Designing a minibinder for an Aeromicrobium WbqC-like protein

An exposed strand offers a binder backbone groups that need hydrogen-bond partners and nonpolar side chains that can be sheltered from water. This site on the WbqC-like protein from Aeromicrobium also has charged residues nearby, so a 65-residue minibinder must accommodate several kinds of chemistry at once. All structures and binding effects described here are computed, not measured.

Target sequence: MIVASRPADLLPCSTFWHEMATSDLFELEVDGRFRPGGHHCRVAMRGTWAVVPVLVCGPGATLDDVMIDPVEAPRALAEIVRRRYRSAPRWRTMGPLVTDVIDSIATDRLWELNVGLVAGVRELLGISTPVRVARRGERRPHRIGDALPVPSRHRVFTEDSVLTLLMDHDDPMDLVLAEHELYEEIRA

Starting binder: MEITARIISEEYDEDGELEYAEVEFRTEDGRVLIGYLSPEQSLNSILRLLMRVFGISSARIKEVR

Here is the predicted structure of the unmutated complex.
Amino acid sequence: MIVASRPADLLPCSTFWHEMATSDLFELEVDGRFRPGGHHCRVAMRGTWAVVPVLVCGPGATLDDVMIDPVEAPRALAEIVRRRYRSAPRWRTMGPLVTDVIDSIATDRLWELNVGLVAGVRELLGISTPVRVARRGERRPHRIGDALPVPSRHRVFTEDSVLTLLMDHDDPMDLVLAEHELYEEIRA
Amino acid sequence: MEITARIISEEYDEDGELEYAEVEFRTEDGRVLIGYLSPEQSLNSILRLLMRVFGISSARIKEVR
Repeated sequence: MIVASRPADLLPCSTFWHEMATSDLFELEVDGRFRPGGHHCRVAMRGTWAVVPVLVCGPGATLDDVMIDPVEAPRALAEIVRRRYRSAPRWRTMGPLVTDVIDSIATDRLWELNVGLVAGVRELLGISTPVRVARRGERRPHRIGDALPVPSRHRVFTEDSVLTLLMDHDDPMDLVLAEHELYEEIRA
Repeated sequence: MEITARIISEEYDEDGELEYAEVEFRTEDGRVLIGYLSPEQSLNSILRLLMRVFGISSARIKEVR
């Protein structure tokens, strides 16, 4: 049994989805340390950062303590998606599906937004791997098994959100499943 | 109530474009929240969230140095 675990990042790049698709169970970590320069509240879309505005109470916040506006955050995110992808080959068919996922999420917590987006995009990609939310005190023991792919480095290999694959390619899962080959080539 | 907004830091990408700003929001009675905003968003876009979290019914944001 292969269990993969990743932070509940914002619409993350294809590496995240490759791990989900190639595991037997995928865990979304929601209580890791919040890092504003990481990928919890921002992701590249067409080579430019898209940021969800957040509030935290102070230093040392965890992801599950990060606050968003339940109306303005999804609205702003959907607007960024429309602006960045409206010229994409699949915008007419995929665009409304993505914005419907965004519009369906009403929450004042960033982690819930991210989990909802992961669930919606998982369906759009057709990934059947079970996904569950994980917290440090509730995590089940991981079997020592497969090495996880090298984590994406945010600026050296600027990797766009999975949305770029959904918007630009007829079969984005072909690219998701090939992701580890790309990483091995880049690292070599 | 007046909420002051002070930019603590700004992070830029390799092309010199602003990725996000770290902003300190402070009430007159000294309560503090930290916000992370993109250049595409006005400080007023987060005002509703600030009011909800601070528990205040009426506020405006004053940007300060």

At the start, the binder's third strand pairs with the target, its I34 and Y36 forming backbone hydrogen bonds with target V56 and V54, respectively. The binder's first helix lies over target L55 and its neighbors. Each step makes one swap in the best design so far and is judged against it.

What does Q41H do in the loop after the binder's third strand? Predicted binding is reduced. Q41 donates a hydrogen bond to the backbone of target V51 and rests against P53, whereas the histidine variant cannot be placed reliably on the target. A rigid ring may be unable to reproduce glutamine's reach and angle. Q41 stays.

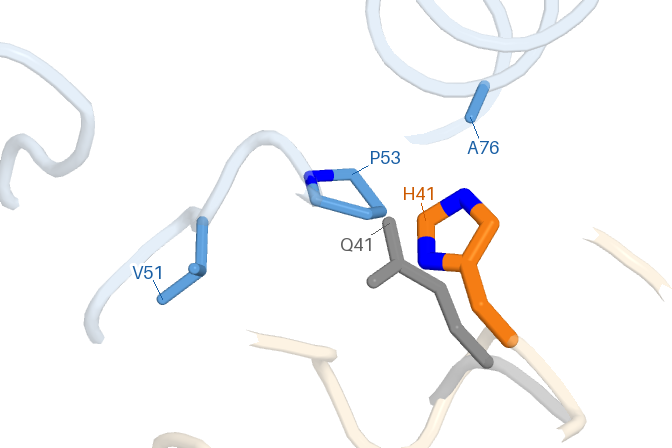
Q41H near target V51, P53 and A76, with the old side chain in gray, the new one in orange and target residues in blue. Here and below, any dashes link polar atoms that lie close in one sampled model; only those that persist from model to model count as bonds in the text.

How does L49F, in the binder's first helix, fare? It comes out far ahead in the prediction. Leucine contacts target L55, I68 and D69; phenylalanine keeps these and also reaches V54 and M67. Binder V53 now meets L55 too, although Y20 loses target G37 and R42, and E40 loses its salt bridge to R84. The larger ring probably fills this mostly nonpolar patch well enough to outweigh those losses. F49 is carried forward.

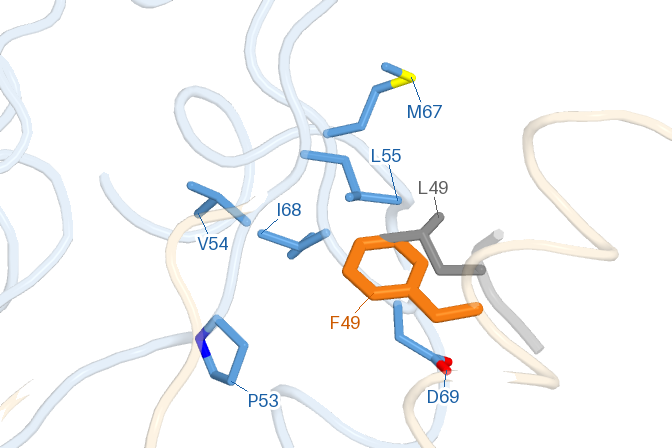
L49F with target P53, V54, L55, M67, I68 and D69.

What follows from E19M, on the binder's second strand? Predicted binding is improved. Glutamate forms a salt bridge with target R42 and a hydrogen bond with W49, which it also lies against. Methionine gives up both polar bonds but nestles against both residues. An exposed salt bridge may earn little once the cost of displacing water is paid, while arginine and tryptophan offer broad surfaces to a nonpolar chain. M19 is kept.

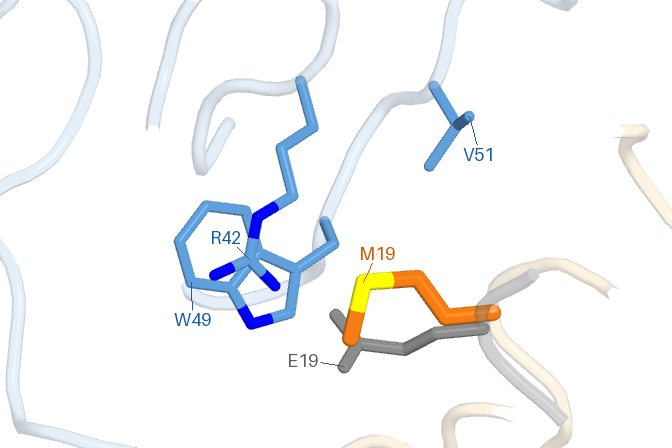
E19M with target R42, W49 and V51.

What is the effect of E40K in the binder's loop? It is expected to reduce affinity sharply. E40 forms a salt bridge with target R83, and lysine puts a positive charge beside that same arginine. Turning attraction into repulsion is the likely cause, so E40 remains.

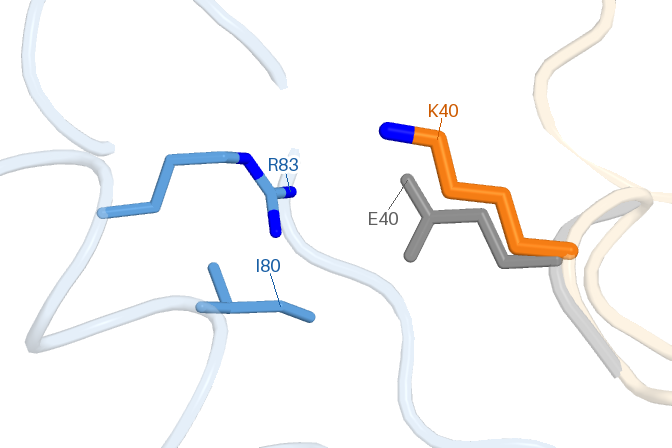
E40K with target I80 and R83.

How does the third strand respond to G35V? The variant falls far behind in the prediction. G35 only grazes target V54 and L55, yet valine leaves the model without a dependable bound arrangement. This position lies between the binder residues that hydrogen-bond to the target's strand, where a branched side chain probably has no room. Glycine is retained.

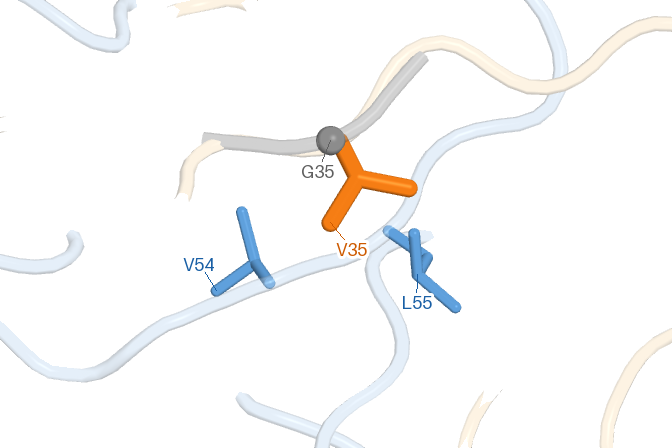
G35V laid onto the earlier design's pose, with target V54 and L55.

What about S38G, just past that strand? It is superior by the score. Serine brushes target P53, glycine instead brushes V51, and binder M19 loses contact with W49. These contacts do not explain the gain, though glycine might let the loop bend more comfortably. G38 joins the best design so far.

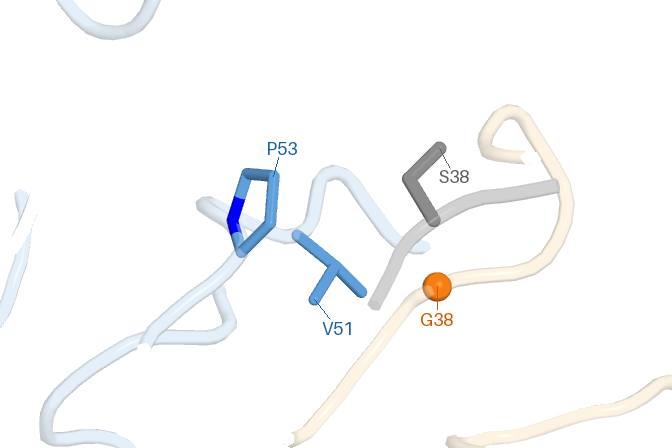
S38G with target V51 and P53.

What happens in the helix with F49R? Predicted binding is greatly reduced. Phenylalanine sits among target V54, L55, M67, I68 and D69, and with arginine no convincing complex emerges. Despite the nearby aspartate, burying a charge among these nonpolar groups is probably costly. Together with the leucine result, this suggests a need for bulk that is also hydrophobic. F49 stays.

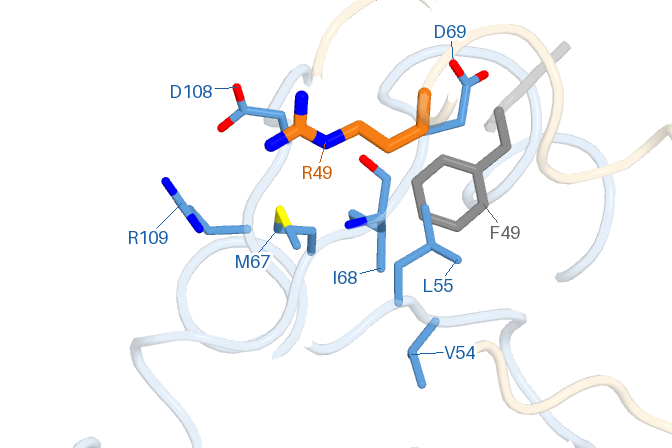
F49R with target V54, L55, M67, I68, D69, D108 and R109.

And R48A, one position earlier in the helix? Predicted binding is essentially unchanged. R48 forms a salt bridge with target E72 in the starting design, but by this step it has no persistent partner, and alanine has none either. There seems little to lose, and the swap is not adopted.

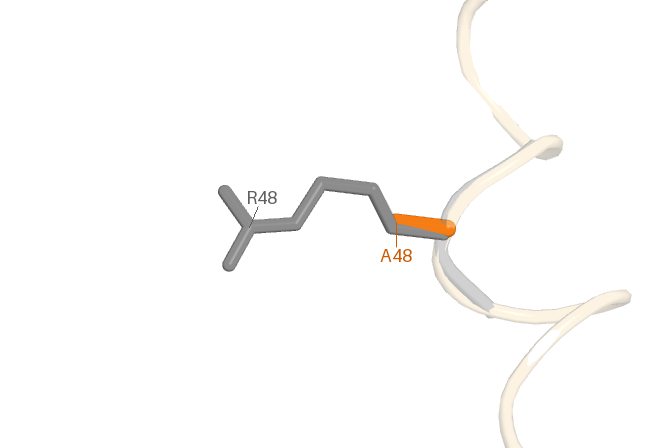
R48A, with no target residue close enough to be drawn.

How does the loop take Q41V? This swap comes out behind in the prediction. Valine still touches target P53 but cannot hydrogen-bond to the V51 backbone. Elsewhere, binder S45 gains contact with E72 while M19 loses R42. The missing hydrogen bond plausibly accounts for the decline, and glutamine is kept.

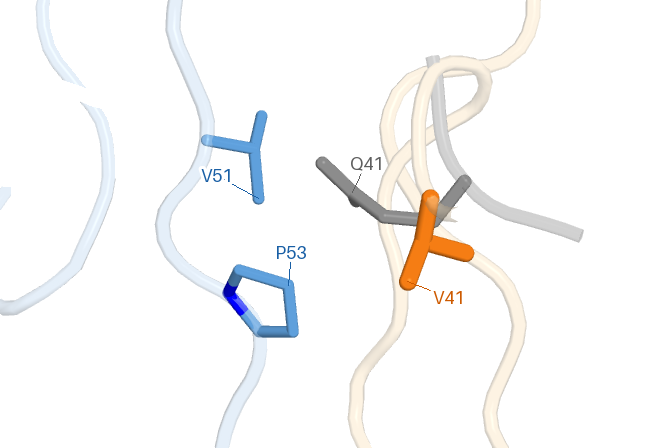
Q41V with target V51 and P53.

What does L33Q bring to the binder's third strand? It is inferior by the score. Leucine covers target L55 and C57, while glutamine reaches only C57. New contacts from binder M19 to W49 and from E40 to I80 do not compensate. A polar amide is probably a poorer cover for this nonpolar surface, and L33 stays.

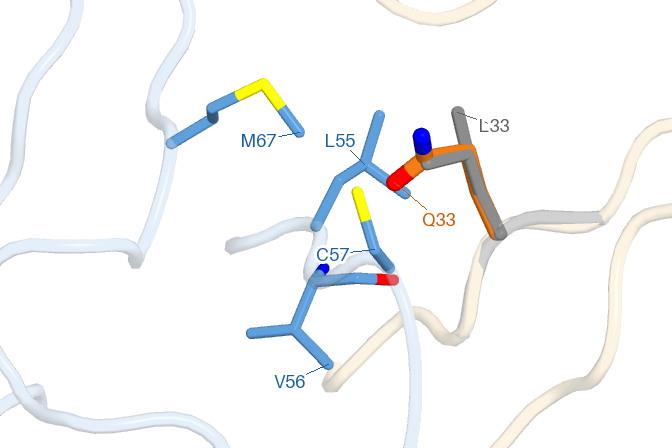
L33Q with target L55, V56, C57 and M67.

What comes of E14N, in an earlier binder loop? The prediction stays about level. Neither glutamate nor asparagine holds a lasting contact with the target, so the charge here appears to matter little. E14 remains.

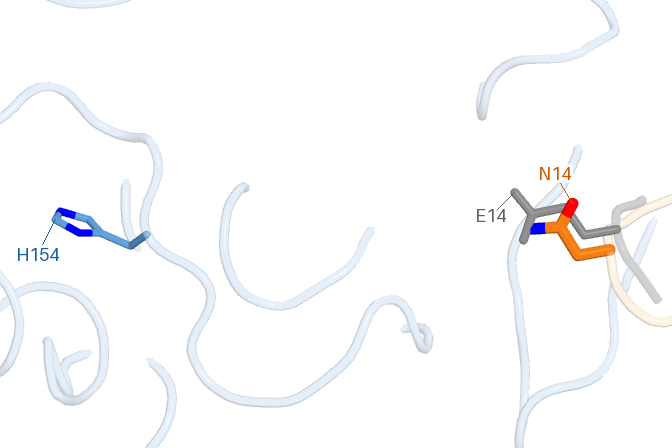
E14N with target H154.

What about E14D at the same position? Expected affinity hardly moves. Aspartate keeps the charge on a shorter chain and likewise finds no steady partner, consistent with a position outside the working interface. The best design so far stands.

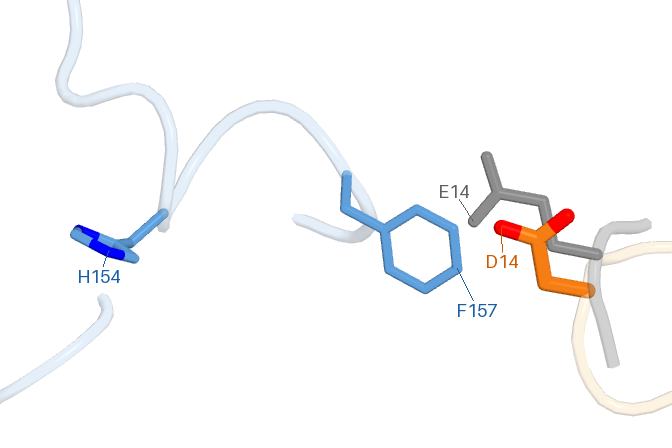
E14D with target H154 and F157.

How does V32G affect the third strand? Predicted binding is about the same. Both residues barely reach target C57, and a new contact between binder I34 and target P59 brings no clear benefit. The valine side chain seems to add little to the interface, and the swap is not carried forward.

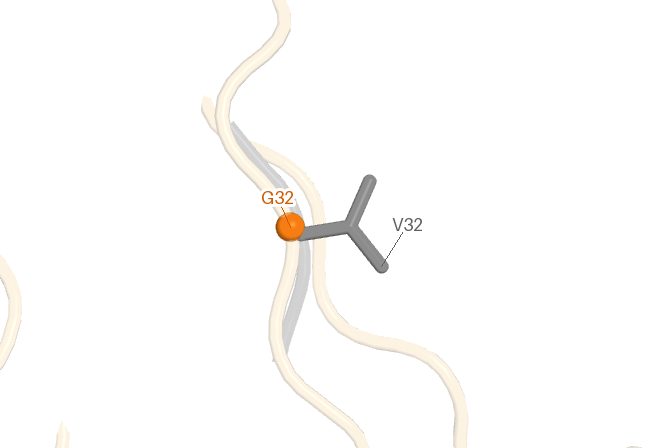
V32G, with no target residue close enough to be drawn.

Where does L33N leave the design? It comes out behind in the prediction. Asparagine touches target L55 and V56 but loses C57, while binder M19 again picks up W49 and E40 picks up I80. Glutamine and asparagine preserve different contacts yet both fall short, suggesting that leucine's nonpolar character matters. L33 is retained.

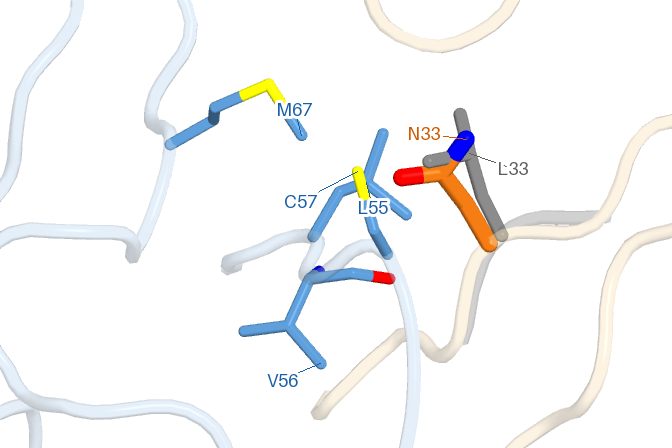
L33N with target L55, V56, C57 and M67.

What is the result of Q41I in the loop? It is expected to reduce affinity greatly. Isoleucine keeps the contact with target P53 but forfeits the hydrogen bond to V51, even as binder L37 gains P53 and S45 hydrogen-bonds to E72. As with histidine and valine, the replacement seems unable to do glutamine's job, though the contacts do not explain why this drop is steeper. Q41 stays.

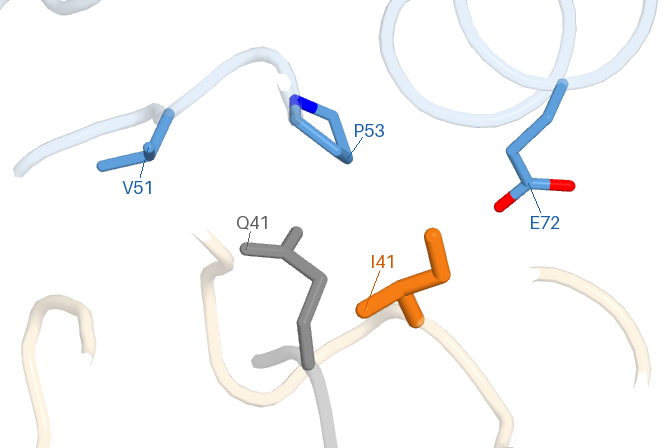
Q41I with target V51, P53 and E72.

The best design overall carries L49F, E19M and S38G. It is far ahead of the start in predicted binding, and its interface is modelled with confidence.

Final binder: MEITARIISEEYDEDGELMYAEVEFRTEDGRVLIGYLGPEQSLNSILRFLMRVFGISSARIKEVR

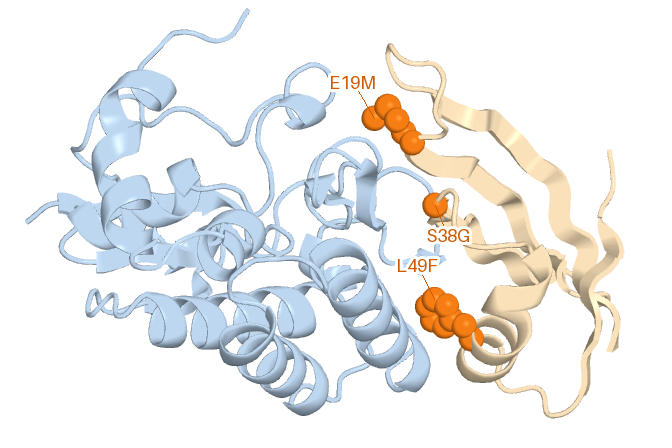
The final complex, with the target in pale blue, the binder in pale orange and the side chains that differ from the start as orange spheres.

The predictions favor a binder that pairs with the target's strand through I34 and Y36, keeps glycine between them, and surrounds target L55 with nonpolar side chains. These include a large hydrophobic ring at binder position 49 and leucine at 33, supported by F25, L50 and V53, which are not varied here. Around that core, they favor glutamine at 41 for the target's V51 backbone, an acid at 40 facing R83 and R84, methionine at 19 against R42, and glycine at 38. Binder positions 14, 32 and 48 appear indifferent to the swaps tried. The changes they disfavor are a positive charge at 40 or 49, a branched side chain at 35, a polar amide at 33, and replacements at 41 that give up its hydrogen bond.